# Mutations in a minibinder against an AlpA family transcriptional regulator

The target was an AlpA family transcriptional regulator from Thermoanaerobacteraceae.

Target sequence: MISILNELKYRYNLSEQELAQKIGISRSQLYRIKKKGKISKKFIIGIKNAFPEVSIDKLIESLNQQEEHSKIS

Starting minibinder sequence: SEMERAIDEAINVLADVVGSGLRLSRRLRRRTRRILRRMARFAPQLNPFVRSLVRFLARVLRRSEREAAAAQ

Predicted starting complex, target first:
Amino acid sequence: MISILNELKYRYNLSEQELAQKIGISRSQLYRIKKKGKISKKFIIGIKNAFPEVSIDKLIESLNQQEEHSKIS
Amino acid sequence: SEMERAIDEAINVLADVVGSGLRLSRRLRRRTRRILRRMARFAPQLNPFVRSLVRFLARVLRRSEREAAAAQ
Repeated sequence: MISILNELKYRYNLSEQELAQKIGISRSQLYRIKKKGKISKKFIIGIKNAFPEVSIDKLIESLNQQEEHSKIS
Repeated sequence: SEMERAIDEAINVLADVVGSGLRLSRRLRRRTRRILRRMARFAPQLNPFVRSLVRFLARVLRRSEREAAAAQ
């Protein structure tokens, strides 16, 4: 399953820096979310404002897959 | 506004729910139920993202309540 963050980068032709900027978080914060799956209020607000078409179900599904990362194989 | 404050609290609850690994304590279940009740008043005014947030919390709450009942 492709993560929602990668889908947004592809859909809007964004770099990691541009994605973080649109959400309103630092690159370090974005990296941490992608690696650990922990989201913050700032991240949620940023998605709400910049990408209102995103479904929370799809976003959380992506994070849960990362949490289960070794079980796909 | 009241709606903005409710959305803000709903976002706080979502962050806590995700942080818990979607396994809600009794306290977090109560917070979730309370905010869902508040958000119902604003339903027609909510953008699609916030509506999906509300739906997600309702689904997680219902699942958590089923699991708690089954464990008794």

All structures and binding outcomes described here were predicted computationally rather than measured.

## Round 1: I11L

Binder I11, in helix 1, lay against target K41, I44, I45 and K48. I11L likely disfavored complex formation strongly. The variant could not be placed reliably, suggesting that side-chain shape mattered here, since leucine differs from isoleucine only in its branching.

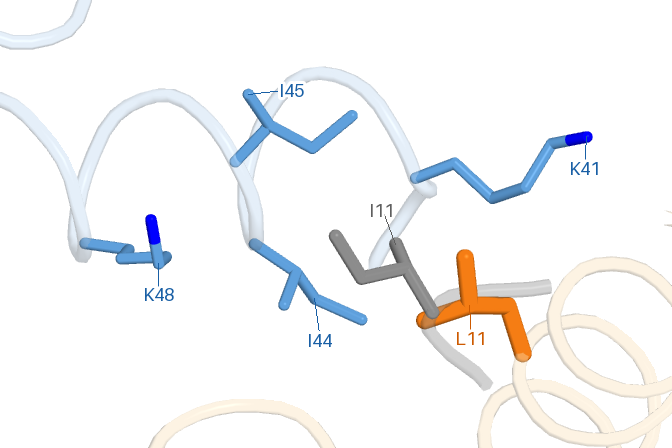
I11L with target K41, I44, I45 and K48; in all close-ups, old side chains are gray, new ones orange and target residues blue. These views use one predicted model apiece and draw its polar contacts as dashes; only those that persist from model to model count as bonds in the text.

## Round 2: D8Y, I11W and V18Y

Alongside I11, this round replaced binder D8, which formed a salt bridge with target K41, and V18, which touched target I39 and I60. Predicted affinity turned out far lower. No dependable complex emerged, perhaps because the aromatic rings crowded helix 1 off the target.

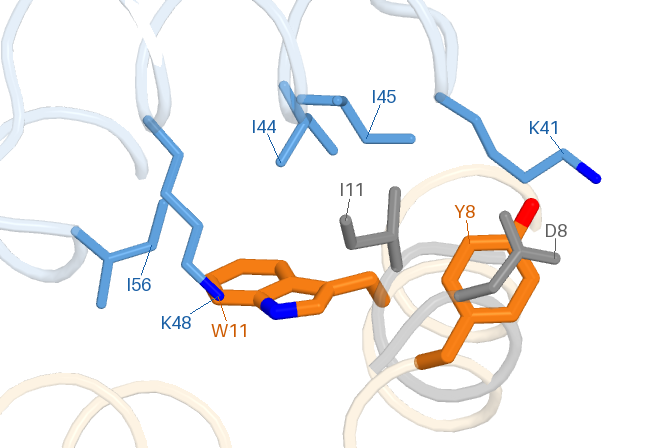
I11W and D8Y with target K41, I44, I45, K48 and I56.

## Round 3: L14P and F49Y

Binder L14 contacted target I44 and I56, while F49, in helix 3, nestled among target I44, I47, K48, P52, V54 and I56. Modelled binding by the variant trailed far behind the working design. Its position was unresolved; proline may have disrupted helix 1, or the tyrosine hydroxyl may have resisted burial.

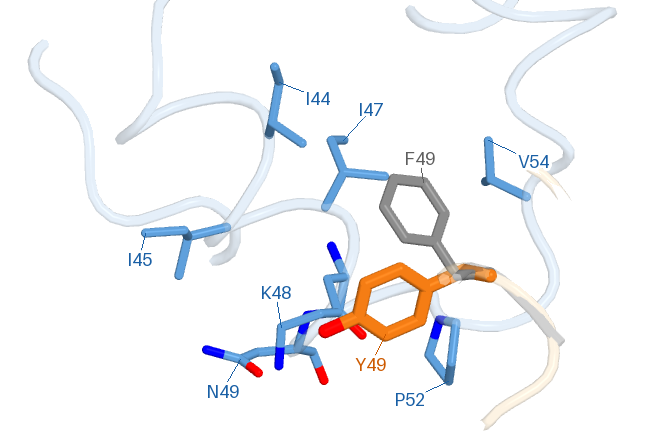
F49Y, overlaid on the earlier design's pose, with target I44, I45, I47, K48, N49, P52 and V54.

## Round 4: N47Q and R59N

Binder loop residue N47 grazed target K48, and R59 in helix 3 paired with target D57. With both mutations, recognition was predicted to deteriorate sharply. No arrangement was well supported. Losing the arginine's charge was a possible cause, but neither change was tested alone.

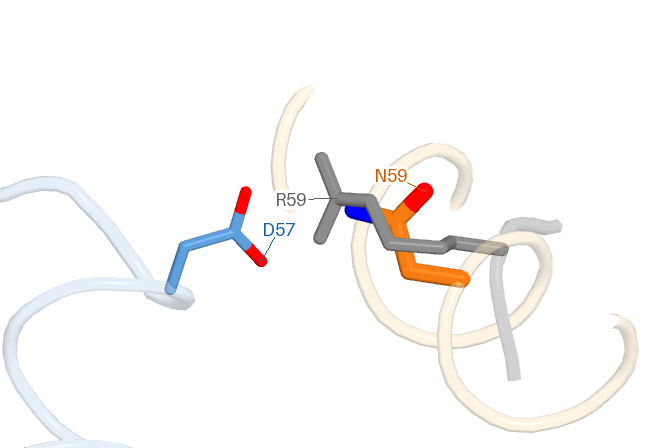
R59N with target D57.

## Round 5: I7Q and P48W

Binder I7 rested against target K48, and P48, at the start of helix 3, brushed target P52. With these mutations, expected affinity fell steeply. The binding mode was uncertain; lost nonpolar contact or replacement of the rigid proline could have contributed.

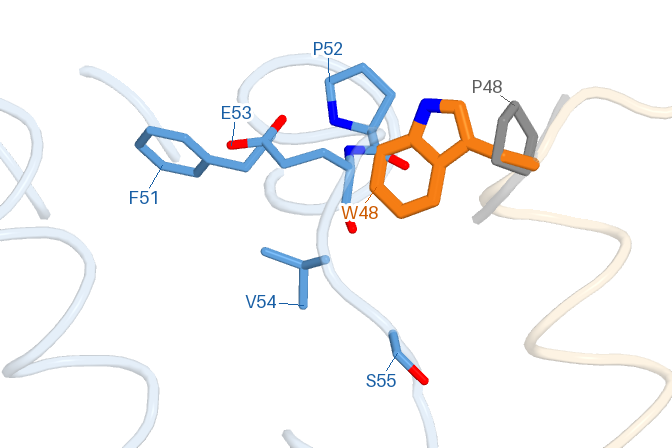
P48W, overlaid on the earlier design's pose, with target F51, P52, E53, V54 and S55.

## Round 6: D8F, L14R and R59Q

Binder D8 and R59 formed salt bridges with target K41 and D57, respectively, and L14 met target I44 and I56. The combination tended to worsen predicted binding greatly. No credible complex formed, plausibly because the mutations removed those ion pairs and put a charge against hydrophobic residues.

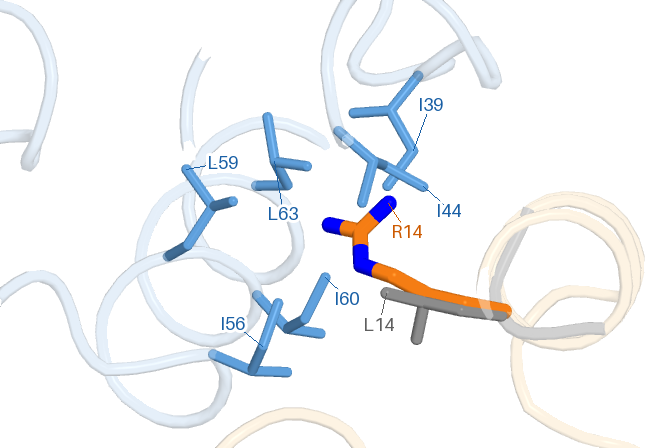
L14R, overlaid on the earlier design's pose, with target I39, I44, I56, L59, I60 and L63.

## Round 7: F49W

Binder F49 filled the hydrophobic site around target I47 and made a backbone hydrogen bond to target P52. F49W likely disfavored complex formation. Tryptophan kept target I44, K48 and I56 but lost I47, P52, V54 and the hydrogen bond, while binder A15 gained contact with target I39 and S40. The larger ring probably fitted poorly and shifted the binder.

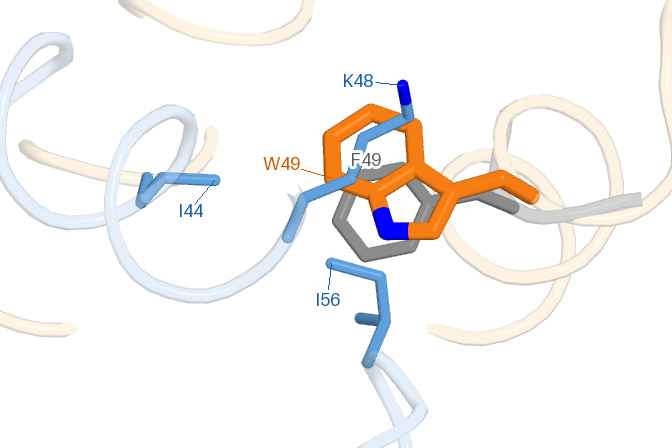
F49W with target I44, K48 and I56, with the old binder overlaid on the new pose.

## Round 8: L14I

Binder L14 sat against target I44 and I56. Computed affinity following L14I turned out far lower. The variant had no reliable placement. As size and hydrophobicity were preserved, branching next to the backbone may have spoiled the fit.

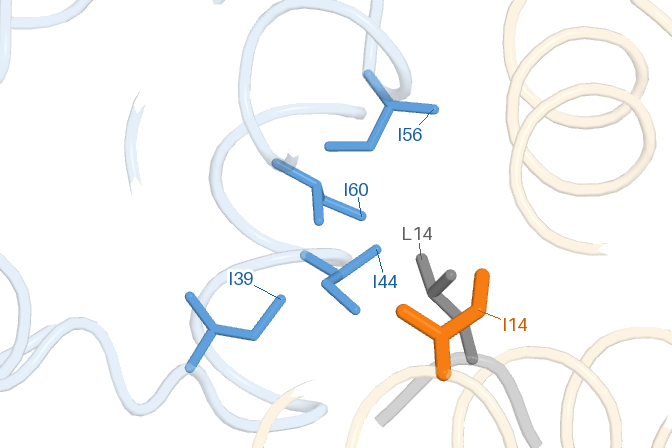
L14I with target I39, I44, I56 and I60.

## Round 9: D8E, I11V and F56Y

Binder D8 paired with target K41, I11 spanned target K41, I44, I45 and K48, and F56 in helix 3 covered target I56, D57 and I60. Predicted binding resembled that of the working design, which was retained. E8 made no lasting contact, V11 lost target K48 and Y56 lost target D57. Valine, branched like isoleucine, still reached target K41, I44 and I45, perhaps explaining why it was tolerated where leucine was not.

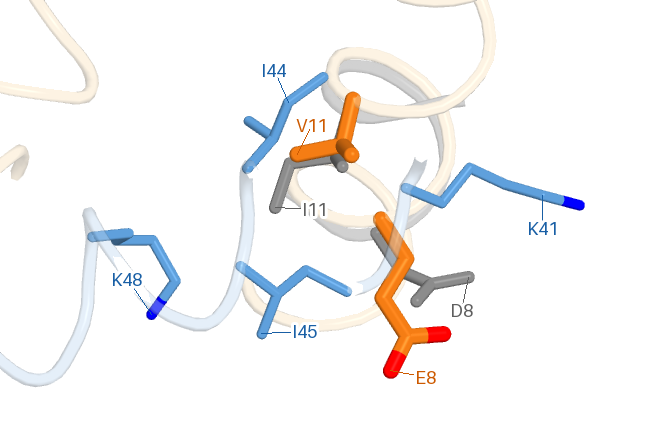
I11V and D8E with target K41, I44, I45 and K48.

## Round 10: G19N

Binder G19, in helix 1, had no persistent contact with the target. With G19N, recognition was predicted to improve, and the mutation entered the working design. N19 lay against target K38, formed a backbone hydrogen bond with it, and also hydrogen-bonded to the backbone of target I39. It apparently anchored helix 1 to this loop.

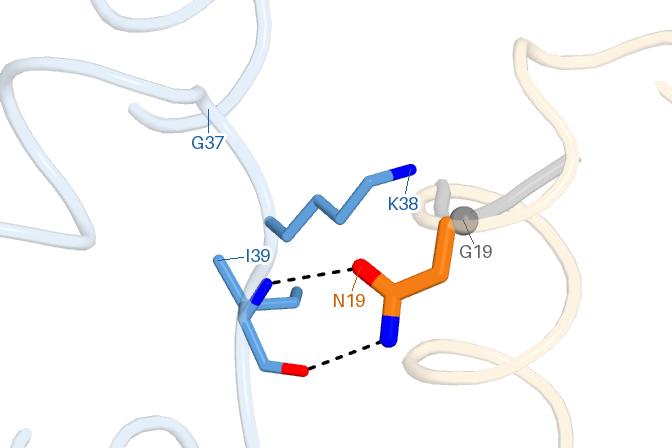
G19N with target G37, K38 and I39.

## Round 11: L14Y and S52G

Binder L14 touched target I44 and I56; S52, in helix 3, touched target S55 and hydrogen-bonded to the backbone of I56. With both replaced, expected affinity fell sharply. The complex was poorly defined. Tyrosine may have been too bulky, and glycine offered no hydroxyl for the hydrogen bond.

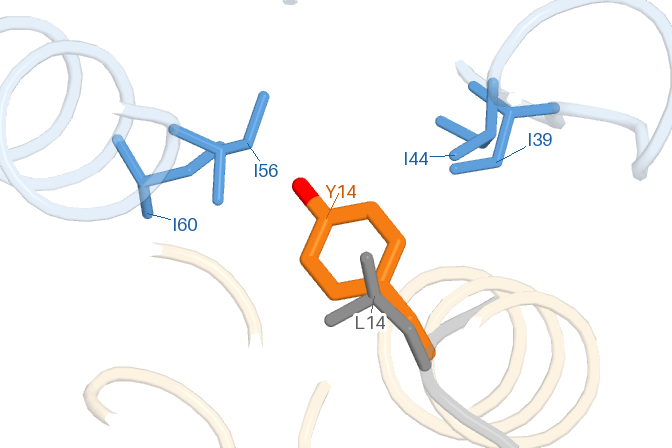
L14Y with target I39, I44, I56 and I60.

## Round 12: A15V and L53M

Binder A15 only skimmed target I39, S40, K41 and I44, while L53 in helix 3 leaned on target I56. The pair tended to improve predicted binding and was carried forward. V15 settled against target I39, S40 and K41, M53 touched target I56 lightly, and binder N12 gained a hydrogen bond to target K41. Valine may have filled a gap, although its effect was not isolated.

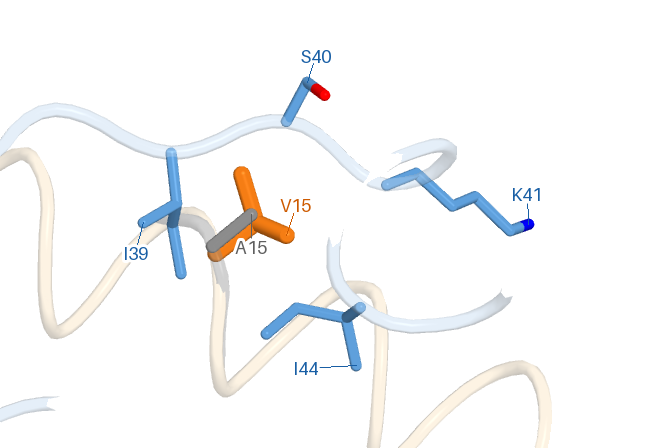
A15V with target I39, S40, K41 and I44.

## Round 13: N12D, N47E and F49I

Binder N12 hydrogen-bonded to target K41, N47 now lacked a stable contact, and F49 occupied the site around target I47. Together, the mutations likely favored complex formation, and all were kept. D12 and E47 formed salt bridges with target K41 and K48, respectively, while I49 contacted target I47, K48, P52, V54 and I56. Charge complementarity and a compact hydrophobic fit may both have helped.

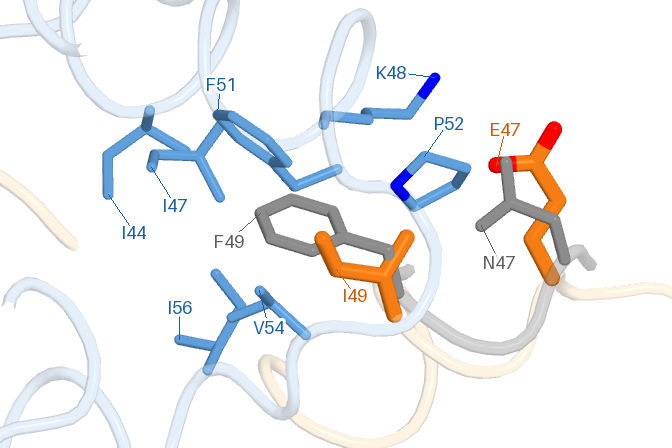
F49I and N47E with target I44, I47, K48, F51, P52, V54 and I56.

## Round 14: N19E and I49F

Binder N19 gripped target K38 and I39, and I49 lay in the site around target I47. Modelled affinity following these mutations turned out far lower. No trustworthy complex was obtained. Because phenylalanine had been accommodated earlier, loss of the asparagine's hydrogen bonding was a plausible contributor.

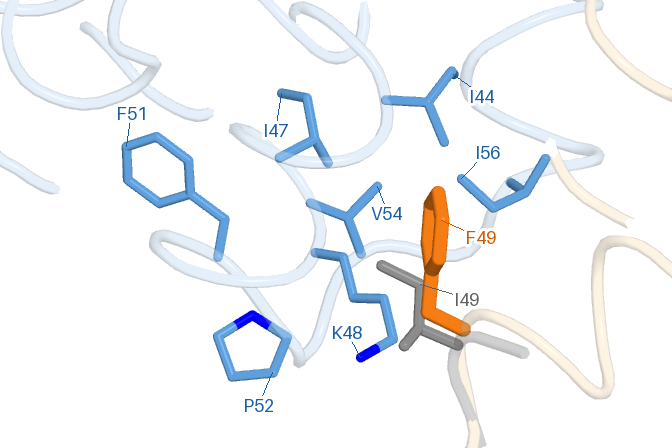
I49F, overlaid on the earlier design's pose, with target I44, I47, K48, F51, P52, V54 and I56.

## Round 15: D12T and V50K

Binder D12 paired with target K41, and V50 in helix 3 touched target K48. Predicted binding by the variant lagged far behind the working design. T12 hydrogen-bonded to target K41, but K50 placed a positive charge beside target K48, whose salt bridge with binder E47 disappeared. Repulsion probably compounded the lost ion pairs.

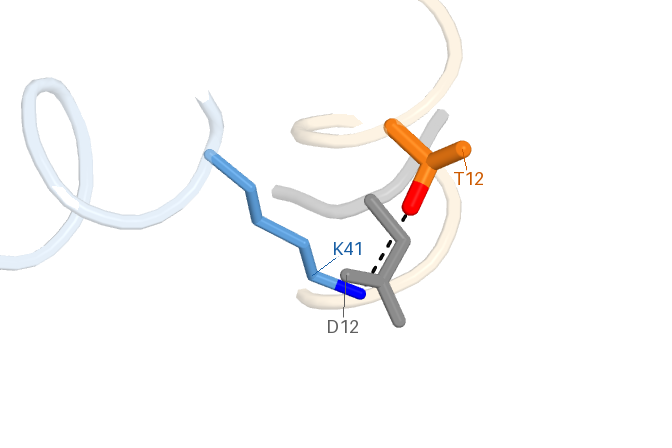
D12T with target K41.

## Round 16: L14F, N19E and I49F

The mutations of round 14 were combined with replacement of binder L14, which now touched target I39, I44 and I56. Recognition was predicted to deteriorate greatly. F14 additionally reached target I60, and F49 regained its backbone hydrogen bond to target P52. However, E19 lost the hydrogen bonds to the target loop, and binder V15 lost target I39 and S40, suggesting that extra aromatic contact could not offset a loosened loop.

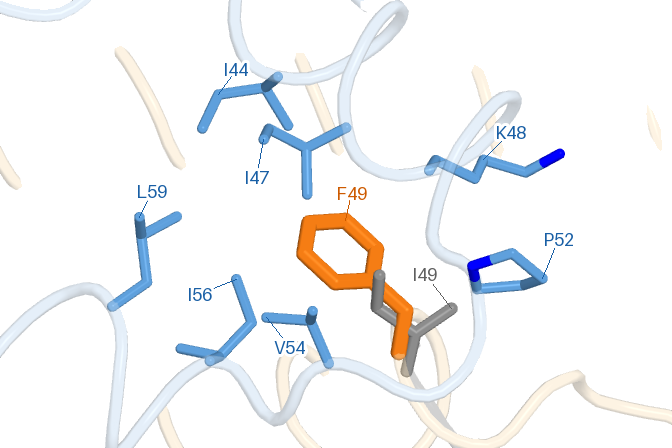
I49F with target I44, I47, K48, P52, V54, I56 and L59.

## Round 17: D12Q and R55N

Binder D12 and R55, the latter in helix 3, formed salt bridges with target K41 and D57, respectively. With both mutated, expected affinity held about steady, and the working design was unchanged. Q12 only brushed target K41, and N55 made no sustained contact. These ion pairs thus appeared dispensable, perhaps because binder D8 and R59 supplied similar charges nearby.

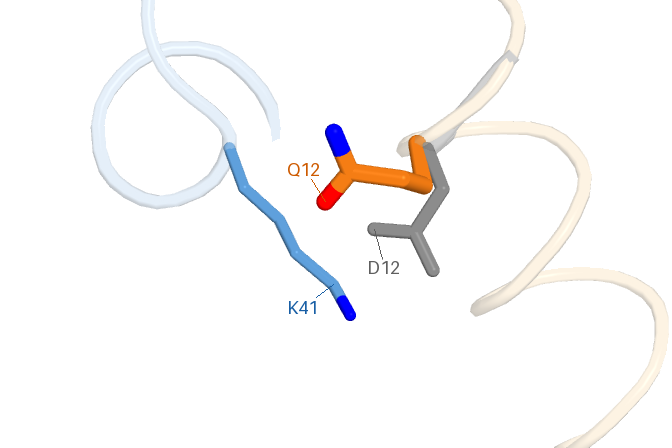
D12Q with target K41.

## Round 18: M53K

Binder M53 rested on target I56. M53K tended to worsen computed binding severely. The variant could not be positioned with confidence, probably because a charge was poorly tolerated against this hydrophobic patch.

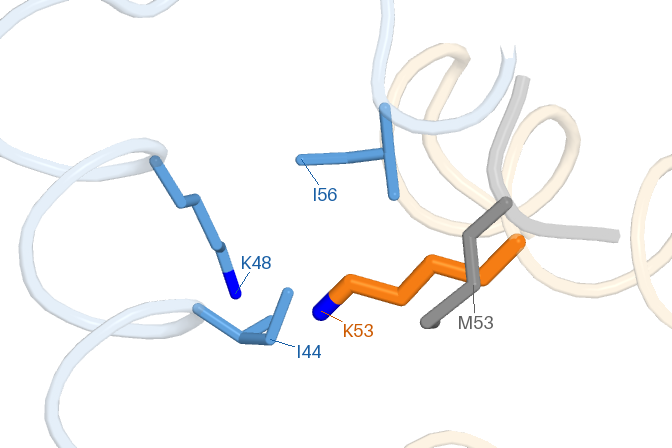
M53K with target I44, K48 and I56.

## Round 19: L14W and V18L

Binder L14 contacted target I39, I44 and I56, and V18 contacted target I39 and I60. The mutations likely disfavored complex formation strongly. W14 lost target I39, L18 lost target I60, and binder N19 detached from target K38. The larger side chains may have pushed helix 1 out of position.

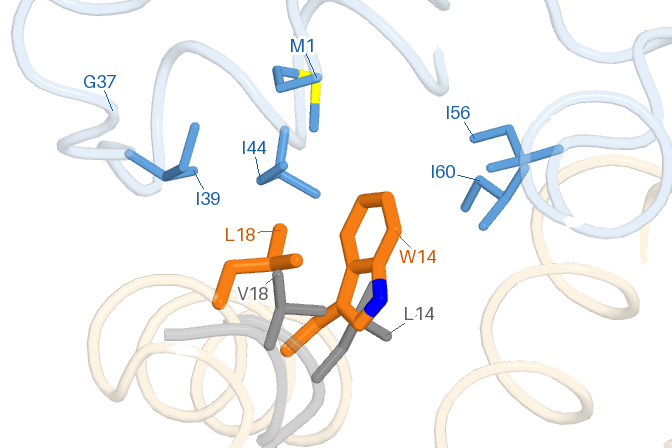
L14W and V18L with target M1, G37, I39, I44, I56 and I60.

## Final design and target preferences

The best design, from round 13, carried N12D, A15V, G19N, N47E, F49I and L53M. It had a confidently modelled interface and was predicted to bind far better than the starting design.

Final sequence: SEMERAIDEAIDVLVDVVNSGLRLSRRLRRRTRRILRRMARFAPQLEPIVRSMVRFLARVLRRSEREAAAAQ

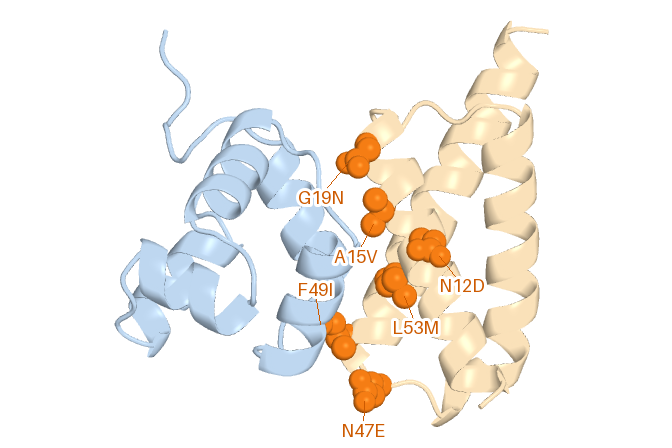
The final complex, with the target pale blue, the binder pale orange and side chains differing from the start as orange spheres.

The predictions favored closely fitted nonpolar side chains over target I39, I44, I47, I56 and I60. On binder helix 1, this meant isoleucine or possibly valine at 11, leucine at 14, and valine at 15 and 18. On helix 3, the best design used isoleucine at 49, methionine at 53 and phenylalanine at 56.

Around this core, the predictions favored binder N19 for hydrogen bonding to the target's K38–I39 loop, and retained S52 against the backbone of target I56. Acidic binder residues at 8, 12 and 47 complemented target K41 and K48, and R55 and R59 met target D57 and E61, although the salt bridges from 8, 12 and 55 appeared less essential.

The predictions argued against leucine at binder position 11, tryptophan at 49, lysine at 53 and, less directly, positive charge beside target K48. Every variant that replaced binder L14, even with isoleucine alone, was predicted to bind far worse.